# Shaping an antibody against GTF2I repeat domain-containing protein 1

The target is a segment of general transcription factor II-I repeat domain-containing protein 1.

Target sequence: GSSGSSGLREQVQDLFNKKYGEALGIKYPVQVPYKRIKSNPGSVIIEGLPPGIPFRKPCTFGSQNLERILAVADKIKFTVTRPFQGLIPKPDESGPSSG

The binder is an antibody Fv, with residues numbered sequentially along each chain.

Starting design: VH: EVQLVESGGGLVQPGGSLRLSCAASGYTIRKHMMNWVRQAPGKGLEWVGRIYTAVRLIQYSGKFKGRFTISADTSKNTAYLQMNSLRAEDTAVYYCAREMTSSKEDDEVWGQGTLVTVSS VL: DIQMTQSPSSLSASVGDRVTITCRSSQSLKYSYSYVLLEWYQQKPGKAPKLLIYKYDELQSGVPSRFSGSGSGTDFTLTISSLQPEDFATYYCFQDMRLPPTFGQGTKVEIK

The predicted pose of the binder on its target:
């Protein structure tokens, strides 16, 4: 049976946020600024992704690629060469769950 | 060797001001979160605030309500805690501490503390 | 603010004893993904605190294996499996899940 790809997307999103926080020198996950990274080539270097998988928002991947990314989680490394200015909130700290 | 050294503590009257310094060596403060923590004599630890200069993040405990301001000068590799409108209950040893990173490559480091005494 | 309540406030123990200190948060420290920023610190008189445990159960480098952390939700525990003379100190828990980060009031461990 297949897992829901939305669960895999959340797991990869959490992984990338953890790796980004590590690269910033912060002990908690930080929401990856995909748009800013795209607009500023070289500002964040991502290594260790599976062959043929570009760095993109997790919602743009199918479950096979999401599973491949999770399988090499320990090899993925972010390096921030030019940190962006602004506040760095925790990804989900202030959102009360109404469910 | 990574070290943090606080300075600027001393005796001050209520209503007065002091600026504490946290001079770092062995690493550069720009890309590391640094916290200020205080401890009143015989009491527990209390978080004051923190700064991450590379992204201009500064956060404060609401307990101090704008009386304290955190800043840094990366060219001097030094963080600061400006304390205004001091009260007797602000008497404490003040520490700066560099947070560990989530990757565990950089350990948490504390300074030795500097004593602030607010007394008539 | 999240209040962190430690129990006991103080204890006396002999070398070799198993010591358990608890820390209870006024709100759950659980996030939507599995991490918990709960730390344990040791402090000796006149010294800065020393980090022992991070992420509630991970041992900091250089800390003896007799120290361990456990817990979930609102209840967390620091255990010293066989108390040594150098372990007489005050211990603090600390949460950084919600602003402001907060410490417990401390637990003093004394030799008896």
């Amino acid at each position: 049976g297949s897992s829901g790809s939305s669960g895999l997307r959340e797991q990869v999103q959490d992984l990338f946020n953890k790796k980004y926080g590590e690269a910033l020198g912060i002990k908690y996950p930080v929401q990856v600024p995909y748009k800013r990274i795209k607009s500023n080539p070289g500002s964040v270097i991502i290594e260790g992704l599976p062959p043929g998988i570009p760095f993109r928002k997790p919602c743009t991947f199918g479950s096979q690629n999401l599973e491949r990314i999770l399988a090499v989680a320990d090899k993925i490394k972010f390096t921030v060469t030019r940190p962006f200015q602004g506040l760095i909130p925790k990804p989900d700290e202030s959102g009360p769950s109404s469910g | 060797e990574v070290q943090l050294v606080e300075s600027g503590g001393g005796l001050v009257q209520p209503g007065g001001s002091l600026r504490l310094s946290c001079a770092a060596s062995g690493y550069t403060i720009r890309k590391h979160m640094m916290n200020w923590v205080r401890q009143a004599p015989g009491k527990g630890l209390e978080w004051v605030g923190r700064i991450y200069t590379a992204v201009r993040l500064i956060q404060y405990s609401g307990k101090f309500k704008g009386r304290f301001t955190i800043s840094a000068d990366t060219s001097k590799n030094t963080a600061y805690l400006q304390m205004n409108s001091l009260r007797a209950e602000d008497t404490a040893v003040y520490y700066c501490a560099r947070e560990m990173t989530s990757s565990k490559e950089d350990d948490e480091v504390w300074g030795q503390g500097t004593l602030v005494t607010v007394s008539s | 603010d999240i209040q962190m309540t430690q129990s006991p406030s103080s204890l006396s123990a002999s070398v070799g004893d198993r010591v358990t200190i608890t820390c209870r948060s006024s709100q759950s420290l659980k996030y939507s993904y599995s991490y918990v920023l709960l730390e344990w610190y040791q402090q000796k008189p006149g010294k800065a605190p020393k980090l022992l445990i991070y992420k509630y159960d991970e041992l900091q480098s250089g800390v003896p294996s007799r120290f361990s952390g456990s817990g979930s939700g609102t209840d967390f525990t620091l255990t010293i499996s066989s108390l040594q003379p150098e372990d007489f100190a005050t211990y603090y828990c600390f949460q950084d899940m919600r602003l402001p980060p907060t410490f417990g009031q401390g637990t003093k461990v004394e030799i008896k």

The site spans a helical stretch of the target, the following loop from Gly25 to Pro29, and a second loop from Thr81 to Glu93. All structures and outcomes here are computed, and none comes from an experiment. Each variant is compared with the current lead, the best design so far. Residues marked heavy or light belong to the antibody.

## The light chain at target Lys27

Mutating light glutamate 39 to arginine is predicted to weaken binding. The glutamate forms a salt bridge with target Lys27, whereas the variant cannot be placed on the target with confidence. Putting a positive charge beside the lysine probably turns attraction into repulsion.

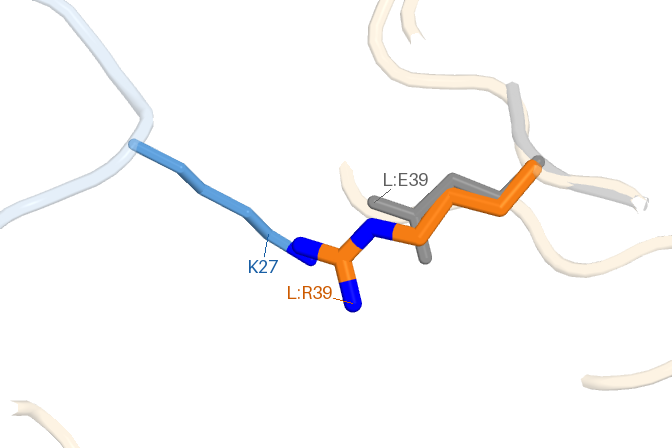
Light glutamate 39 to arginine, overlaid on the earlier pose near target Lys27, with the old side chain gray, the new one orange and target residues blue. Each close-up shows one of several predicted models, with close polar atoms joined by dashes; a bond that most other predictions lack is treated as absent in the text.

## The edges of the site

With heavy lysine 31 changed to arginine, computed binding goes up. Both residues rest against target Pro83, but arginine adds a hydrogen bond to the backbone of target Val80, plausibly through its longer reach and broad guanidinium group. Light Tyr33 also gains a hydrogen bond to target Asn17. This variant becomes the current lead.

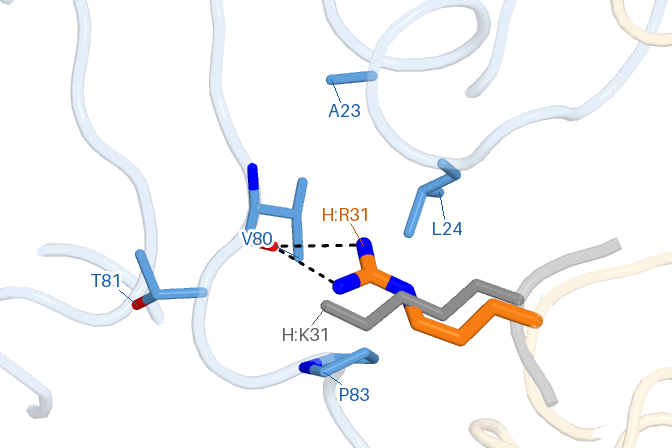
Heavy lysine 31 to arginine, with target Val80, Thr81 and Pro83.

Light leucine 99 to tyrosine comes out ahead in the prediction and is carried forward. The leucine only grazes target Glu93 and the tyrosine has no lasting contact, so local interactions do not explain the gain. Elsewhere, heavy Tyr52 and Leu57 settle against target Ile88 and heavy Val55 against Gln85, while other contacts, including the new bond to Asn17, disappear.

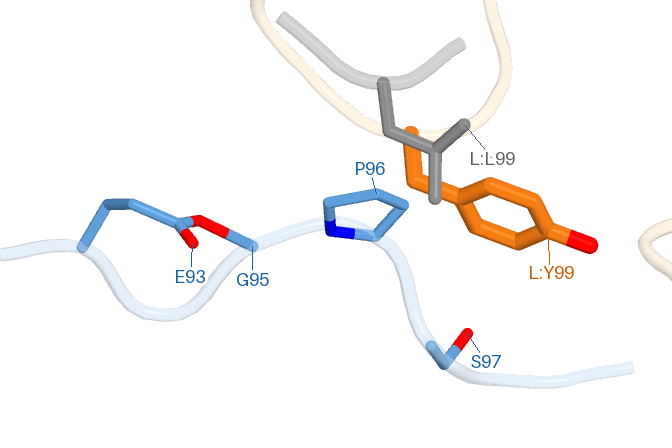
Light leucine 99 to tyrosine, with target Glu93, Gly95, Pro96 and Ser97.

Changing light tyrosine 33 to arginine is expected to enhance affinity. The tyrosine simply lies against target Asp14, while arginine forms salt bridges with both Glu10 and Asp14. A positive charge appears to suit this acidic helix face, and the mutation joins the lead.

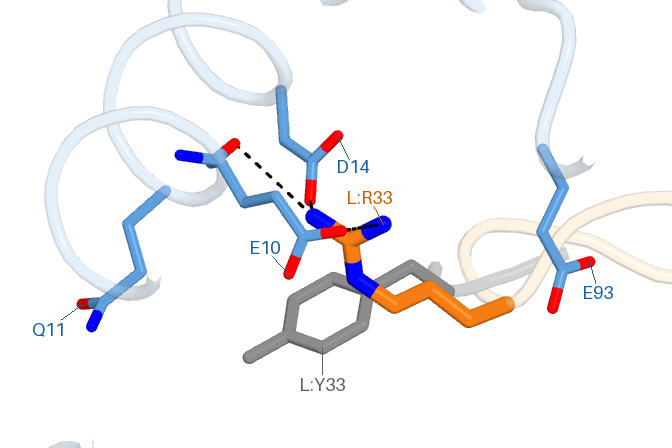
Light tyrosine 33 to arginine, with target Glu10, Gln11, Asp14 and Glu93.

## Around target Ile26 and Lys27

Heavy methionine 33 to phenylalanine comes out behind in the prediction. Methionine just brushes target Ile26, whereas the ring presses against Ile26 and Ile88. However, heavy Arg50 now sits near the like-charged target Lys27, which may outweigh the added packing. The lead keeps methionine.

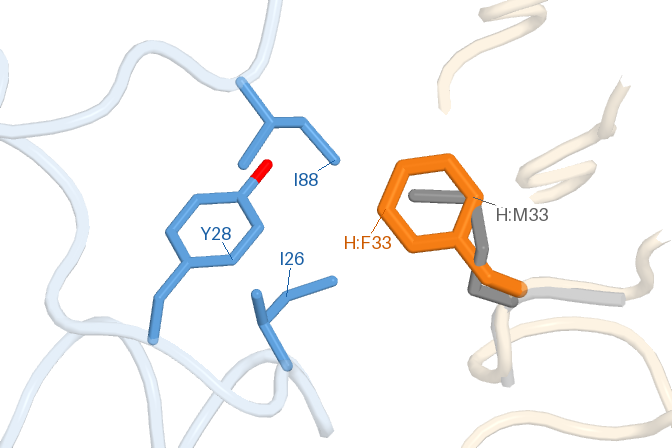
Heavy methionine 33 to phenylalanine, with target Ile26, Tyr28 and Ile88.

Light phenylalanine 94 to asparagine leaves computed binding about the same. A glancing contact with target Lys27 is lost, and it seems to contribute little. The current lead stands.

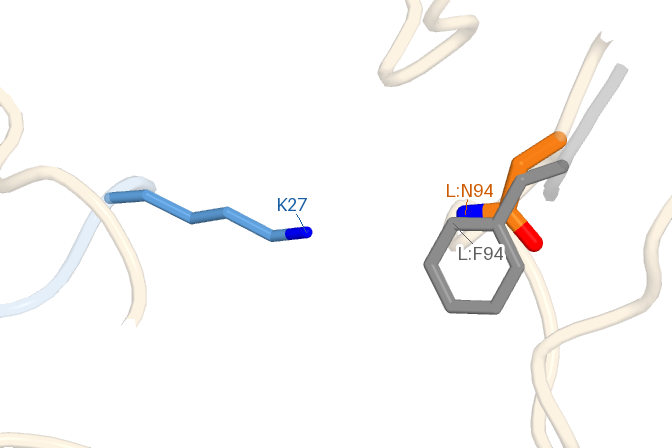
Light phenylalanine 94 to asparagine, with target Lys27.

Replacing light glutamate 39 with tyrosine is expected to reduce affinity. Tyrosine touches target Lys27 but cannot form a salt bridge. Heavy Glu99 pairs with the lysine instead, though heavy Arg50 also comes close to it. Both positive and neutral replacements fall behind, suggesting that position 39 needs its negative charge, and glutamate stays.

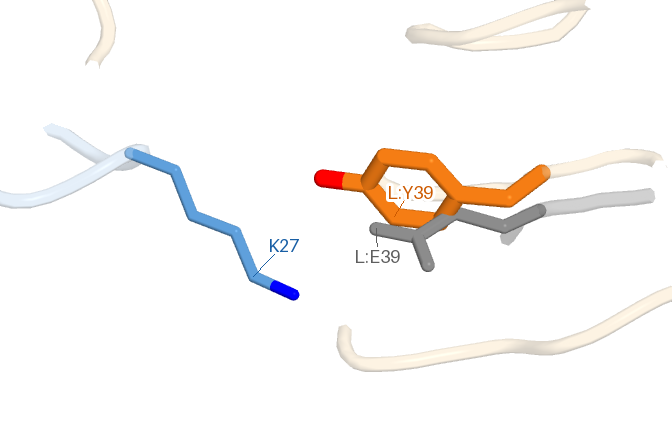
Light glutamate 39 to tyrosine, with target Lys27.

## CDR-H2 at target Leu87 and Ile88

When heavy leucine 57 becomes asparagine, computed binding goes down sharply. Leucine nestles against target Leu87 and Ile88, and the variant has no reliable bound arrangement. A polar amide is probably a poor partner for these hydrophobic side chains.

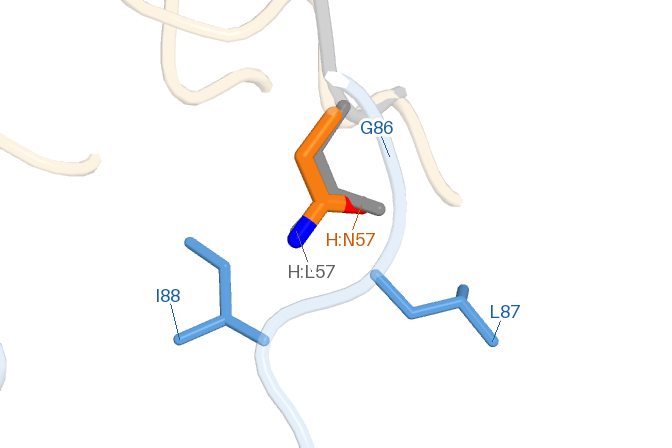
Heavy leucine 57 to asparagine, overlaid on the earlier pose near target Gly86, Leu87 and Ile88.

Heavy leucine 57 to threonine is predicted to weaken binding. Threonine hydrogen-bonds to the backbone of target Gly86, and light Asp96 gains a salt bridge with target Lys90, but the packing against Leu87 and Ile88 is gone. The new polar contacts apparently cannot replace it, so leucine remains.

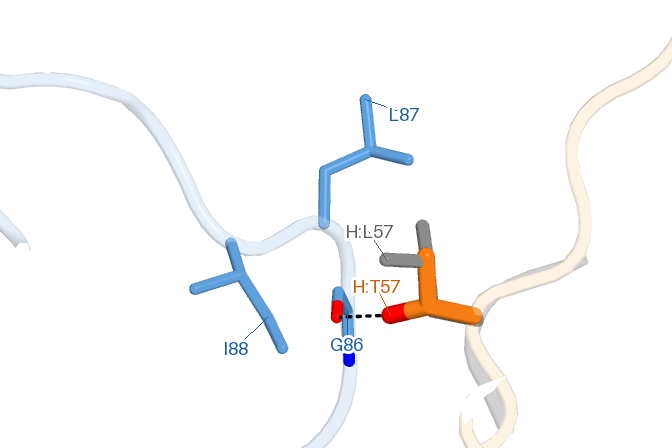
Heavy leucine 57 to threonine, with target Gly86, Leu87 and Ile88.

## Heavy-chain loops along the target's helix and turns

Together, heavy histidine 32 to arginine and heavy serine 102 to isoleucine are predicted to strengthen binding. Histidine has no steady contact, and arginine only skims target Gly25. Serine touches target Lys27 and hydrogen-bonds to the backbone of Ile26. Isoleucine keeps the backbone-to-backbone bond and fits among target Lys18, Gly21, Glu22, Lys27, Tyr28 and Pro29. Filling this hollow is a plausible explanation, but neither mutation is tested alone. Both enter the lead.

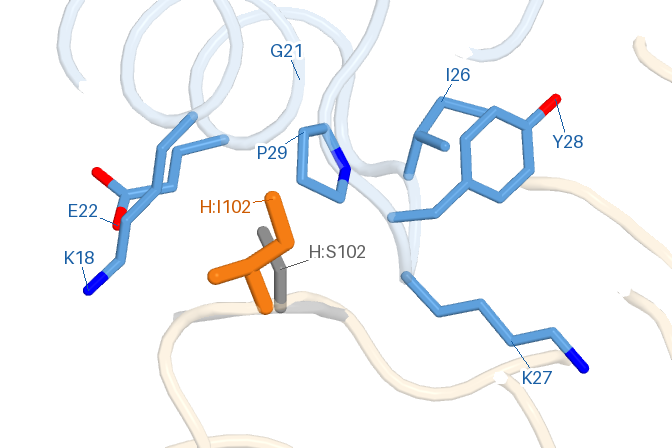
Heavy serine 102 to isoleucine, with target Lys18, Gly21, Glu22 and Ile26 through Pro29.

Heavy valine 55 to leucine, combined with light lysine 30 to arginine, makes no clear difference to predicted binding. Leucine retains valine's backbone bond to target Gly86 and its contacts with Pro83 and Ile88, but loses Phe84 and Gln85. Neither residue at light 30 engages the target consistently. Gains and losses elsewhere may balance out, and neither mutation is kept.

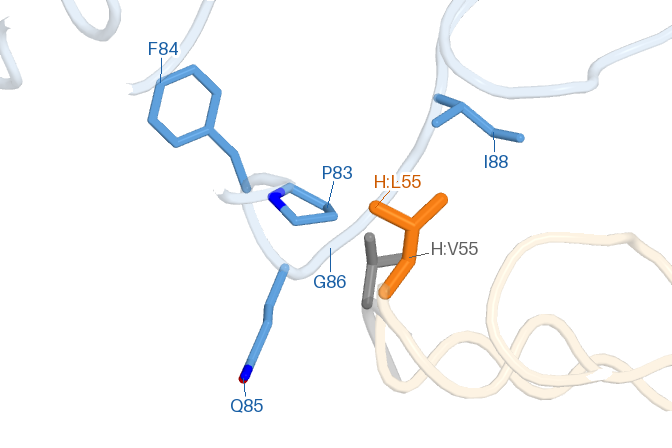
Heavy valine 55 to leucine, with target Pro83 through Gly86 and Ile88.

## CDR-L1 at target Tyr28 and Pro29

Light tyrosine 35 to aspartate comes out far behind in the prediction. The tyrosine lies against target Pro29, and with aspartate the modelled complex becomes uncertain. Aromatic rings pair well with proline, a role that a short, charged side chain probably cannot fill. Tyrosine stays.

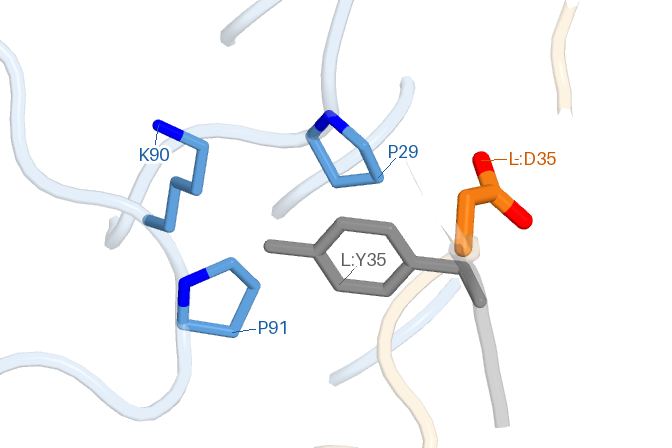
Light tyrosine 35 to aspartate, overlaid on the earlier pose near target Pro29, Lys90 and Pro91.

Shortening light leucine 37 to valine leaves expected affinity essentially level. Leucine sits against target Lys27 and Tyr28, while valine makes only faint contact with these and Lys90. The position seems to tolerate a smaller hydrophobic residue, but the lead is unchanged.

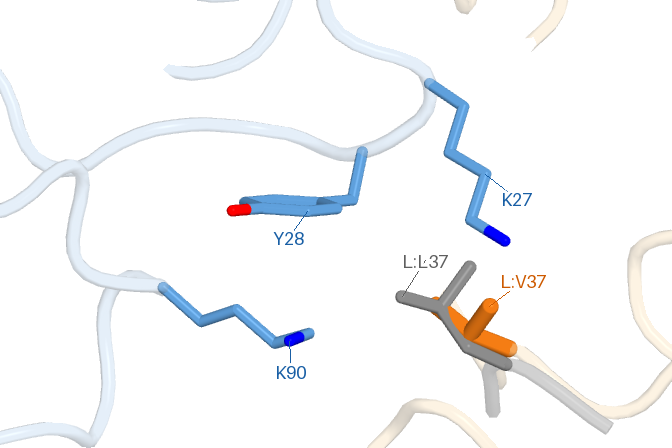
Light leucine 37 to valine, with target Lys27, Tyr28 and Lys90.

## Across the heavy-chain face

Computed binding goes down with heavy arginine 31 changed to glycine. The hydrogen bond to target Val80 and the contact with Pro83 vanish, leaving only a light touch on Leu24 and Gly25. This fits the earlier suggestion that reach matters here, and arginine is retained.

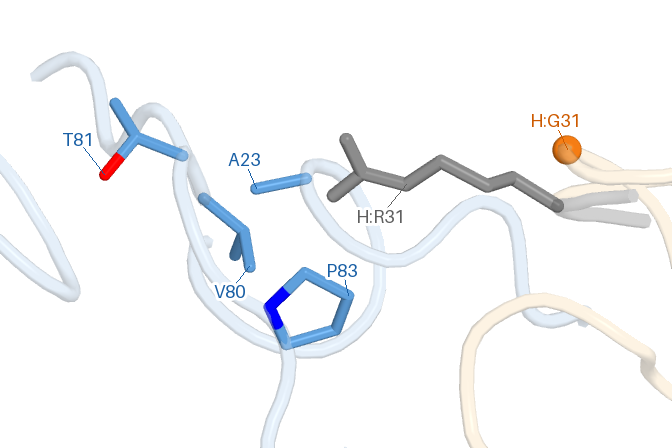
Heavy arginine 31 to glycine, with target Val80, Thr81 and Pro83.

Pairing heavy arginine 56 to glycine with heavy serine 103 to arginine is expected to reduce affinity greatly. In the lead, heavy Arg56 scarcely meets target Gln85 and heavy Ser103 has no stable contact, yet the variant yields no trustworthy binding mode. Those contacts do not explain the loss, which cannot be assigned to either mutation. Both are dropped.

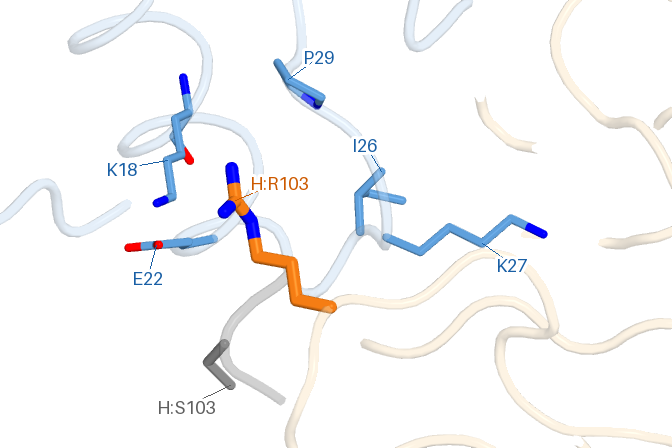
Heavy serine 103 to arginine, overlaid on the earlier pose near target Lys18, Glu22 and Lys27.

Heavy tyrosine 52 to tryptophan is predicted to weaken binding substantially. Tyrosine hydrogen-bonds to the backbone of target Leu24 and contacts Ile26 and Ile88. Tryptophan leans on Leu24 and Ile26 but loses both the bond and Ile88. Although heavy Arg32 and Arg56 gain hydrogen bonds, heavy Ala54 loses its bond to target Gln85, and heavy Val55 loses Phe84 and Gln85. The larger ring may disturb the fit of CDR-H2.

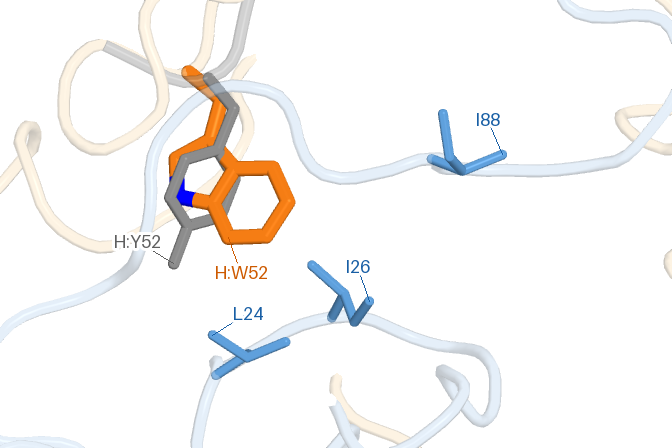
Heavy tyrosine 52 to tryptophan, with target Leu24, Ile26 and Ile88.

## What this target wants

The best design carries heavy Arg31, Arg32 and Ile102 with light Arg33 and Tyr99. Its interface is modelled with confidence, and its predicted binding is far stronger than that of the starting design.

Final design: VH: EVQLVESGGGLVQPGGSLRLSCAASGYTIRRRMMNWVRQAPGKGLEWVGRIYTAVRLIQYSGKFKGRFTISADTSKNTAYLQMNSLRAEDTAVYYCAREMTISKEDDEVWGQGTLVTVSS VL: DIQMTQSPSSLSASVGDRVTITCRSSQSLKYSRSYVLLEWYQQKPGKAPKLLIYKYDELQSGVPSRFSGSGSGTDFTLTISSLQPEDFATYYCFQDMRYPPTFGQGTKVEIK

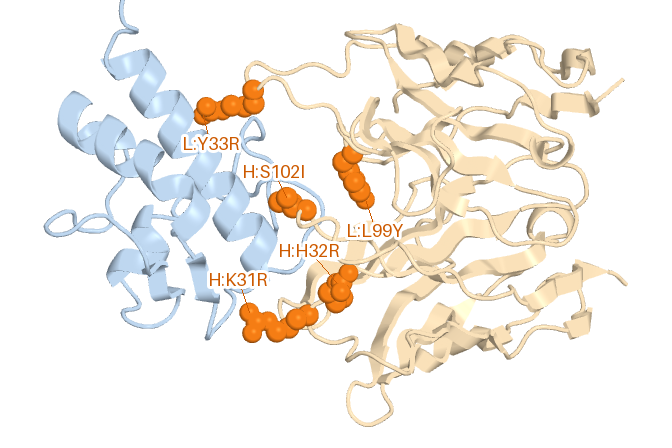
The final complex, with the target pale blue, the binder pale orange and side chains that differ from the start as orange spheres.

The predictions favor complementary charges. Target Lys27 pairs with light Glu39 and Asp96, while light Arg33 meets target Glu10, Asp14 and, in the final model, Asp92.

They also favor well-fitted packing: hydrophobic heavy Leu57 against target Leu87 and Ile88, and aromatic light Tyr35 against target Pro29. Heavy Ile102 fills the hollow beside the helix, although its benefit is seen only together with heavy Arg32. Exposed target backbone suits hydrogen-bond donors of matching reach, with heavy Arg31 at Val80 and heavy Tyr52 at Leu24.

The predictions argue against removing the negative charge at light 39, placing small polar residues at heavy 57 or aspartate at light 35, trimming heavy 31 to glycine, and fitting bulkier aromatic side chains at heavy 33 or 52.